# Substitutions in a nanobody against a DUF2147 domain-containing protein

Our target is a DUF2147 domain-containing protein from Pseudomonadota.

Target sequence: MKKHLLTALLVCATLPALAAPKDTVVRHFTAFSSDGENGWRAVIRNNRIELETIKGNEYHRRIPVKRLAYAKGVEFTGKTRFGEVTLNINSQRCRDHNGRMNEFTAKLYYRGKVVKGCAVRGAYGHAPT

Starting nanobody, numbered sequentially rather than by an antibody scheme: QWQLVESGGGLVQAGGSLRLSCTASGFTFSSLIMGWYRQTAGNEREWVALINEGGMKNYADSVKGRFTISRDNAKNTVYLQMNSLKPEDTAVYYCTAIEFGGYYLNKKDYWGQGTPVTVSS

Computed backbone of the complex, before any changes:
């Protein structure tokens, strides 16, 4: 008596509402440059940012961030030895330079520059050292 | 056609204050990221402050705690309140705007003509 399919509905309580990521379960993000020329990568995990920038030749590990949520997104602000960094993540789909659609747009505000990118939910790896 | 027009520069004693203004036209102002740069003779332009569409503010370390950026979307204007001015703040101050637009969210950068600020000791 095997192979009767029991409908086990796995409800993942961590999935956010489609329109409101700021006040729900999305706490970790991976953000990255989308244009291929202004290489950067940022990972949000446990109220910290891991940040890598190619132009700055910088790698910052586990910088504390303050989270500020708003209706369509979230901002994470921290400070490196070179100044404030803010990662803005917005609930707007984003096509990266490989043509892949990503769930979020991202903007990195750092050292007087604003550079665009995409983001996905979850903390995926850390920048190589 | 677009314009960025700075005003409020001038001569001030060390320890004094000035308020710079920049009025933007030819934009959807509420969508702009606004900022200020400054330049001394013989040097590259130096970033001072920015304010994004949602009001998030970011400052260079050399001015944090003394300068405040703000915006008034009804007047299409960004401000830089400069307090506790020092002789090393002497520069030409430039208003900047960043616009992301088009299907691919292409970045465009715009610069004002500059307003000179002189801080004497």
């Amino acid at each position: 008596m095997k192979k009767h399919l029991l409908t086990a509905l796995l409800v993942c309580a961590t999935l956010p509402a489609l329109a409101a990521p700021k006040d729900t379960v999305v706490r970790h993000f991976t953000a990255f440059s989308s244009d291929g020329e202004n290489g950067w990568r940022a990972v949000i995990r446990n109220n910290r940012i891991e940040l890598e920038t190619i132009k700055g030749n910088e790698y910052h590990r586990r910088i504390p961030v303050k989270r500020l949520a708003y209706a369509k997104g979230v901002e994470f602000t921290g400070k490196t030895r070179f100044g404030e960094v803010t990662l803005n993540i917005n609930s707007q789909r984003c096509r990266d330079h490989n043509g892949r659609m990503n769930e979020f747009t991202a903007k990195l505000y750092y050292r007087g520059k604003v550079v665009k990118g995409c983001a996905v939910r979850g903390a995926y790896g850390h920048a190589p050292t | 056609q677009w314009q960025l027009v700075e005003s409020g520069g001038g001569l001030v004693q060390a320890g004094g204050s000035l308020r710079l203004s920049c009025t933007a036209s030819g934009f959807t102002f509420s969508s702009l990221i606004m900022g200020w740069y400054r330049q001394t003779a013989g040097n590259e332009r130096e970033w001072v402050a920015l304010i994004n569409e949602g009001g998030m503010k970011n400052y260079a370390d050399s001015v944090k705690g003394r300068f405040t950026i703000s915006r008034d979307n009804a007047k299409n204007t960004v401000y830089l309140q400069m307090n506790s001015l020092k002789p090393e703040d002497t520069a030409v101050y430039y208003c900047t705007a960043i616009e992301f637009g088009g299907y691919y969210l292409n970045k465009k950068d715009y610069w004002g003509q500059g307003t000179p600020v002189t801080v004497s000791s």

Nothing here comes from an experiment: the structures and the effects on binding are all computed predictions.

## N58I

We begin in the nanobody's CDR2, where N58 only grazes target residues E84, T86 and Y109. This mutant replaces it with isoleucine.

Predicted affinity decreases sharply, so the starting sequence remains our working design. The mutant has no reliable pose from which to read contacts. Perhaps isoleucine, which branches right beside the backbone, is an awkward shape here.

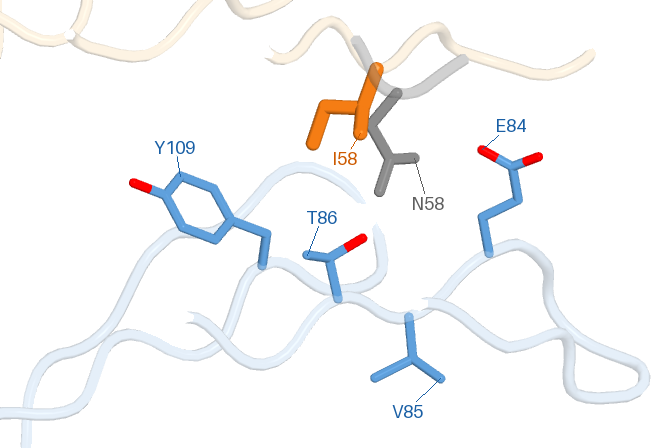
N58I beside target E84, V85, T86 and Y109, with the old side chain in gray, the new one in orange and the target's residues in blue. Each close-up shows one of several predicted models, with close polar atoms joined by dashes; some don't hold up in repeat predictions, and the text doesn't count them.

## N58M

Now we give the same asparagine's place, at the edge of target E84, T86 and Y109, to methionine.

This mutant ranks better and becomes the working design. M58 rests against target E84, V85 and Y109. Since isoleucine is also hydrophobic, the likely advantage is shape: a long, flexible chain can reach a surface that asparagine hardly meets.

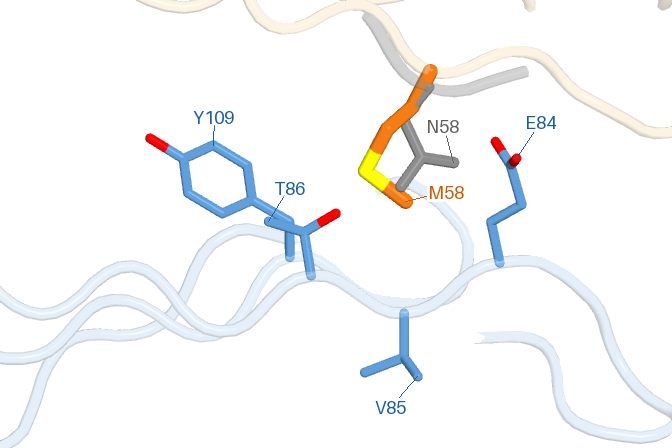
N58M with target E84, V85, T86 and Y109.

## M56I

Nearby in CDR2, M56 lies across target E75, T86 and Y109. The substitution to isoleucine keeps it nonpolar but changes its shape.

The predicted effect is strongly negative, and we keep methionine. The complex cannot be modelled with confidence, though a shorter, branched side chain plausibly fails to span those target residues.

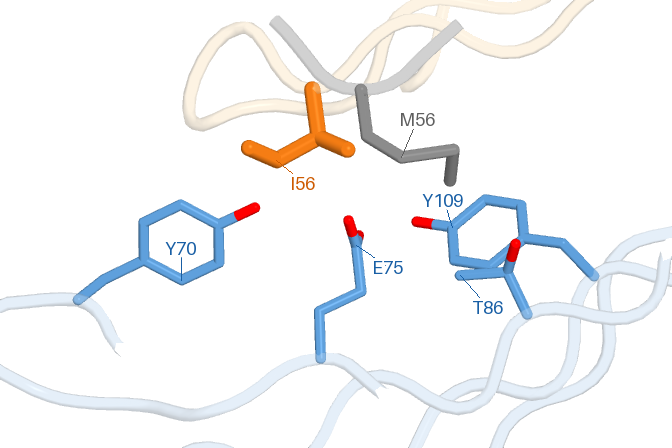
M56I among target Y70, E75, T86 and Y109.

## Y59F

Y59, also in CDR2, makes only glancing contact with target E84. Phenylalanine removes its hydroxyl and retains the ring.

Predicted affinity is essentially unchanged, and the working design keeps tyrosine. F59 brushes E84 just as lightly, suggesting that the hydroxyl contributes little.

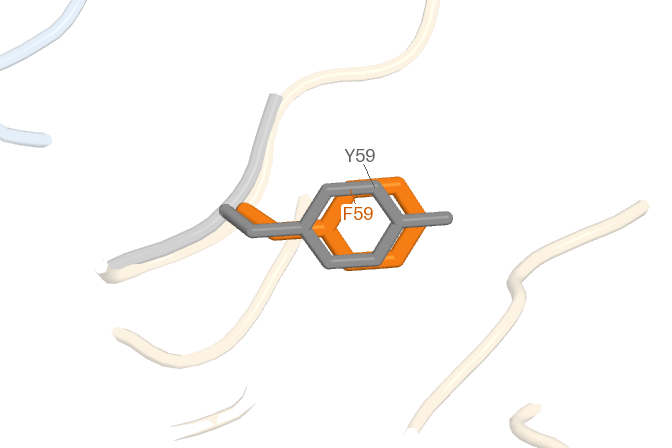
Y59F, with no target residue near enough to be drawn.

## N106Y

Let's move to CDR3, where N106 lightly brushes target K116. Here we exchange a small amide for tyrosine's ring.

The mutant ranks worse and is set aside. Y106 finds no lasting contact with the target, and its neighbor L105 loses a backbone hydrogen bond to K116. The ring may shift the loop while offering nothing in return.

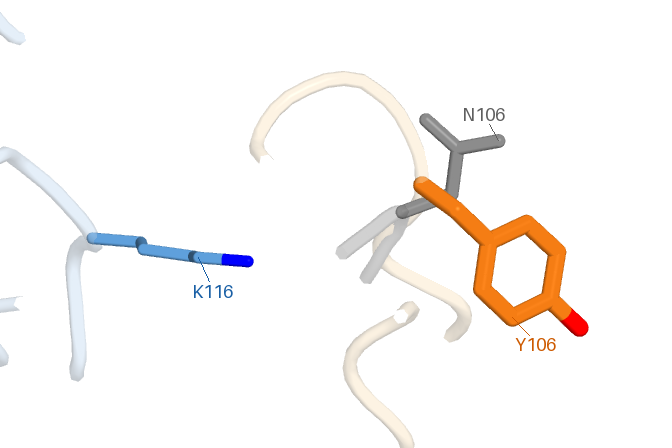
N106Y and target K116.

## I33M

In CDR1, I33 sits against target Y109. This substitution brings in methionine, which is longer and unbranched.

We see a large decrease in predicted affinity, so I33 stays. No dependable binding arrangement emerges. One reading is that compact, relatively rigid isoleucine fits the tyrosine in a way that a flexible chain cannot.

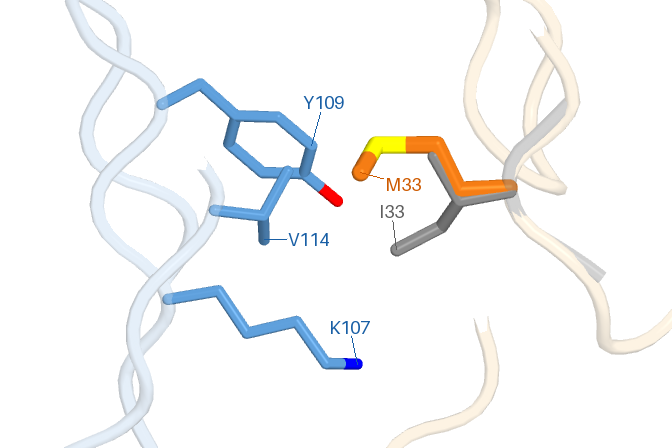
I33M laid onto the working design's pose, with target K107, Y109 and V114.

## Y104H

Back in CDR3, Y104 hydrogen-bonds to target K116 through its backbone. Histidine gives it a smaller, more polar ring.

The ranking is about the same, and the substitution is not carried forward. H104 makes the same hydrogen bond, which probably explains the tolerance, since that bond uses no side-chain atoms of residue 104.

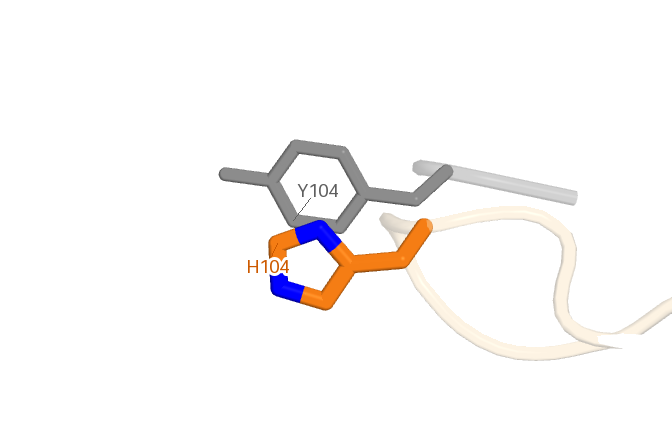
Y104H, with no target residue within drawing distance.

## F100I

The CDR3 residue F100 leans on target K107 and V114. What happens if we trade its ring for isoleucine?

The mutant ranks far worse, and we retain phenylalanine. Its placement on the target is too uncertain to interpret. A broad, flat ring may cover the valine and the lysine's hydrocarbon stem better than a short branched chain does.

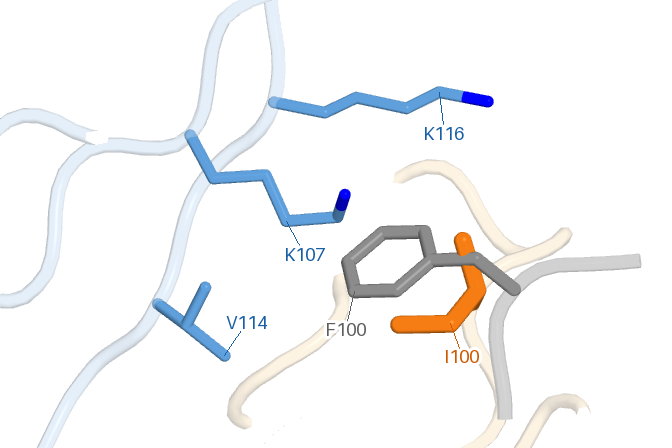
F100I with target K107, V114 and K116.

## N106W

We return to the nanobody's N106 and its marginal contact with target K116, this time substituting tryptophan.

The predicted effect is negative and large, so asparagine remains. W106 has no stable partner on the target. The nanobody's L105 now presses against K116 but loses its backbone hydrogen bond to it. Both aromatic substitutions cost that bond, which suggests that bulk here distorts the loop.

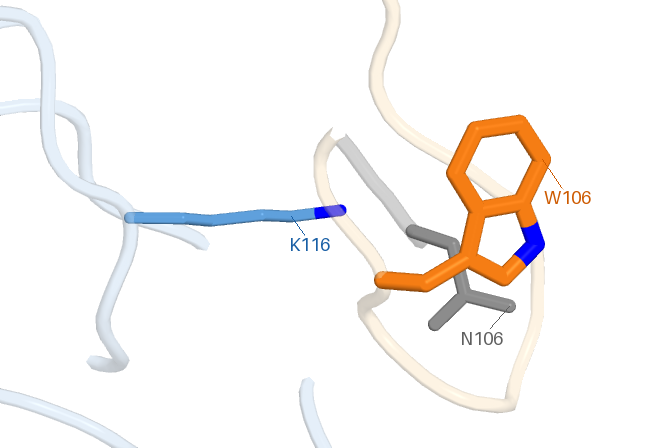
N106W and target K116.

## L50W

L50, at the start of CDR2, touches target Y109. Tryptophan puts a much larger hydrophobic group there.

Predicted affinity decreases steeply, and leucine stays. W50 reaches target Y109, G112, K113 and V114, but the nanobody's M58 loses its contacts with target E84 and V85. The large ring may wedge that part of the interface apart, so extra contacts at one position need not help the whole.

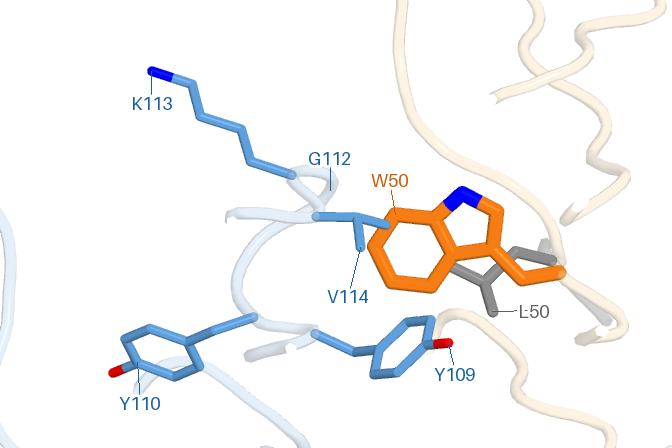
L50W among target Y109, Y110, G112, K113 and V114.

## N52D

N52 in CDR2 hydrogen-bonds to target E75 and rests on target Y109. Aspartate has nearly the same shape and carries a negative charge.

This mutant ranks far worse, leaving N52 in place. The modelling yields no trustworthy pose, but the chemistry suggests a reason: aspartate lacks the amide's hydrogen-bond donor and would put one carboxylate beside another.

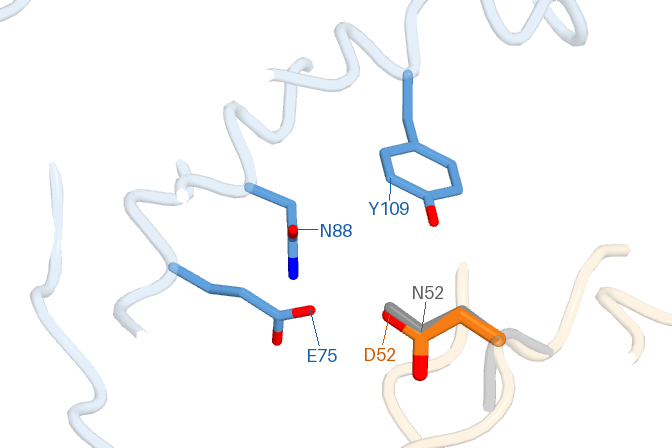
N52D laid onto the working design's pose, with target E75, N88 and Y109.

## M56H

Consider again the nanobody's M56, stretched over target E75, T86 and Y109. This substitution introduces histidine.

Predicted affinity decreases greatly, so we stay with methionine. The mutant's position on the target is unresolved. Taken with M56I, the result suggests that this site prefers a long, pliable chain to either a branch or a polar ring.

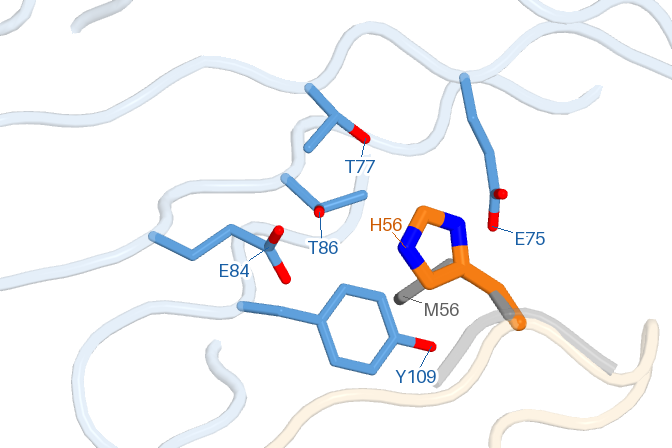
M56H among target E75, T77, E84, T86 and Y109.

## F100H

At the nanobody's F100, which covers target K107 and V114, histidine keeps an aromatic ring but makes it smaller and polar.

The predicted effect is heavily negative, and F100 is kept. There is no convincing complex to inspect. Neither hydrophobic isoleucine nor aromatic histidine can stand in, so the site seems to need phenylalanine's combination of size, flatness and nonpolar surface.

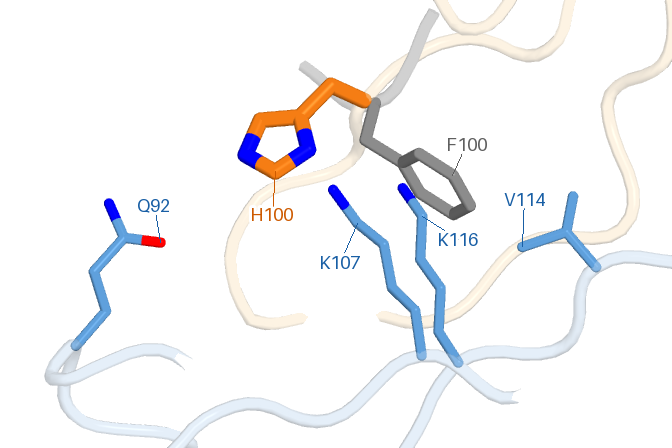
F100H with target Q92, K107, V114 and K116.

## Y104S

Now take Y104 in CDR3, whose backbone bonds to target K116, and remove the ring altogether by substituting serine.

Predicted affinity increases, and this mutant, which also carries N58M, becomes the working design. S104 keeps the backbone bond. The backbones of nanobody G101 and G102 gain hydrogen bonds to K116, and nanobody Y103 settles against target R93. In exchange, the nanobody's L105 loses its bond to K116, and its M58 loses contact with target V85.

The gain therefore looks indirect. A small side chain may let CDR3 rearrange around the lysine in a way that the rings of tyrosine and histidine do not.

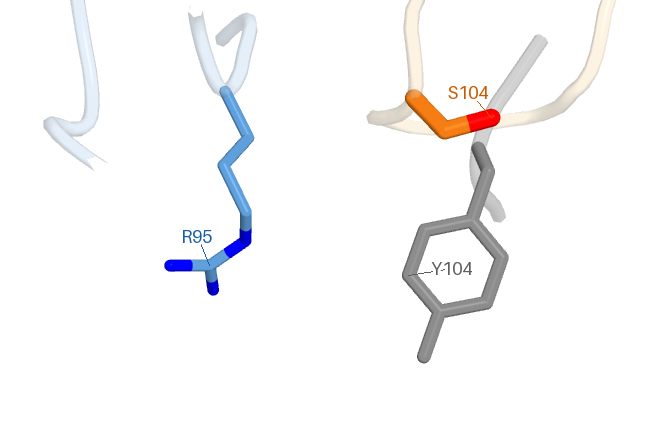
Y104S and target R95.

## L50I

In CDR2, L50 lies against target Y109. Isoleucine keeps its volume and moves the branch point.

The predicted effect is roughly neutral, and the working design keeps leucine. I50 still meets Y109, while framework residue W47 gains contact with target R111. Set beside L50W, this suggests that size matters more here than branching.

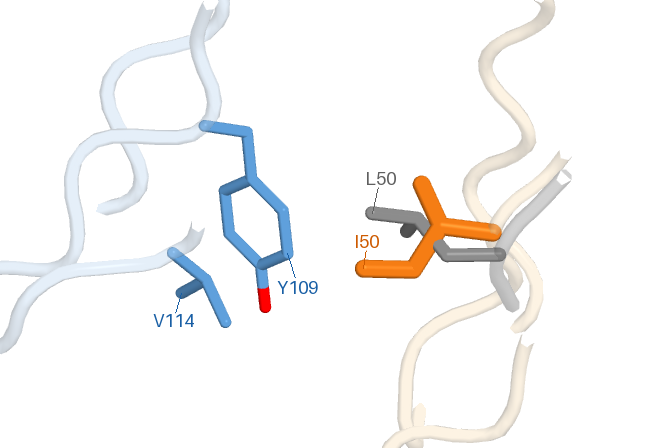
L50I with target Y109 and V114.

## N58M/Y104S and what this target wants

The best design overall carries N58M/Y104S. It ranks far better than the start, and its interface is predicted with confidence.

Final sequence: QWQLVESGGGLVQAGGSLRLSCTASGFTFSSLIMGWYRQTAGNEREWVALINEGGMKMYADSVKGRFTISRDNAKNTVYLQMNSLKPEDTAVYYCTAIEFGGYSLNKKDYWGQGTPVTVSS

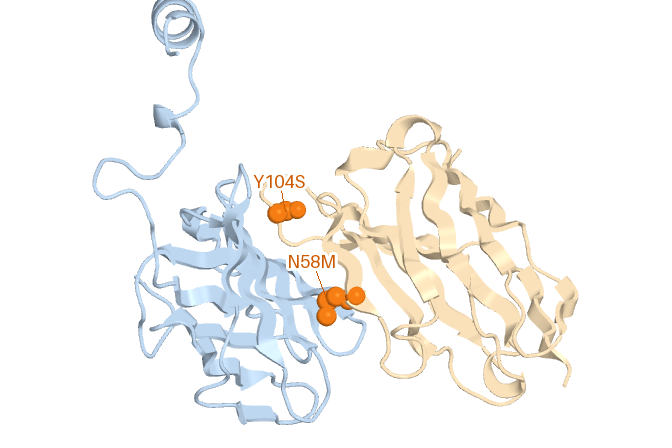
The whole final complex, with the target in pale blue, the nanobody in pale orange and the N58M/Y104S side chains as orange spheres.

So what do the predictions favor? Around target Y109, they favor closely fitted hydrophobic side chains on the nanobody: isoleucine at 33, leucine or isoleucine at 50, and flexible methionines at 56 and 58. Among them, position 52 is best served by a neutral amide, which hydrogen-bonds to target E75 and Y109.

In CDR3, they favor phenylalanine at 100, against target K107, V114 and K116, with small residues at 104 and 106. The loop then holds K116 through the backbones of G101, G102 and S104. Its Y103 meets target R93, R95 and M101, and its L105 meets target D96, H97, K116 and G117.

Other modelled contacts remain untested by substitution. Nanobody E53 and K64 form salt bridges with target K107 and E84, respectively. Nanobody Y37 and W47 engage target G112, while I98 and the nanobody's own K107 engage target V114.

The predictions argue against isoleucine at nanobody positions 56, 58 and 100, histidine at 56 and 100, methionine at 33, a negative charge at 52, and bulky rings at 50 and 106. They reward side chains of the fitting shape, and room for the CDR3 backbone to gather around the target's K116.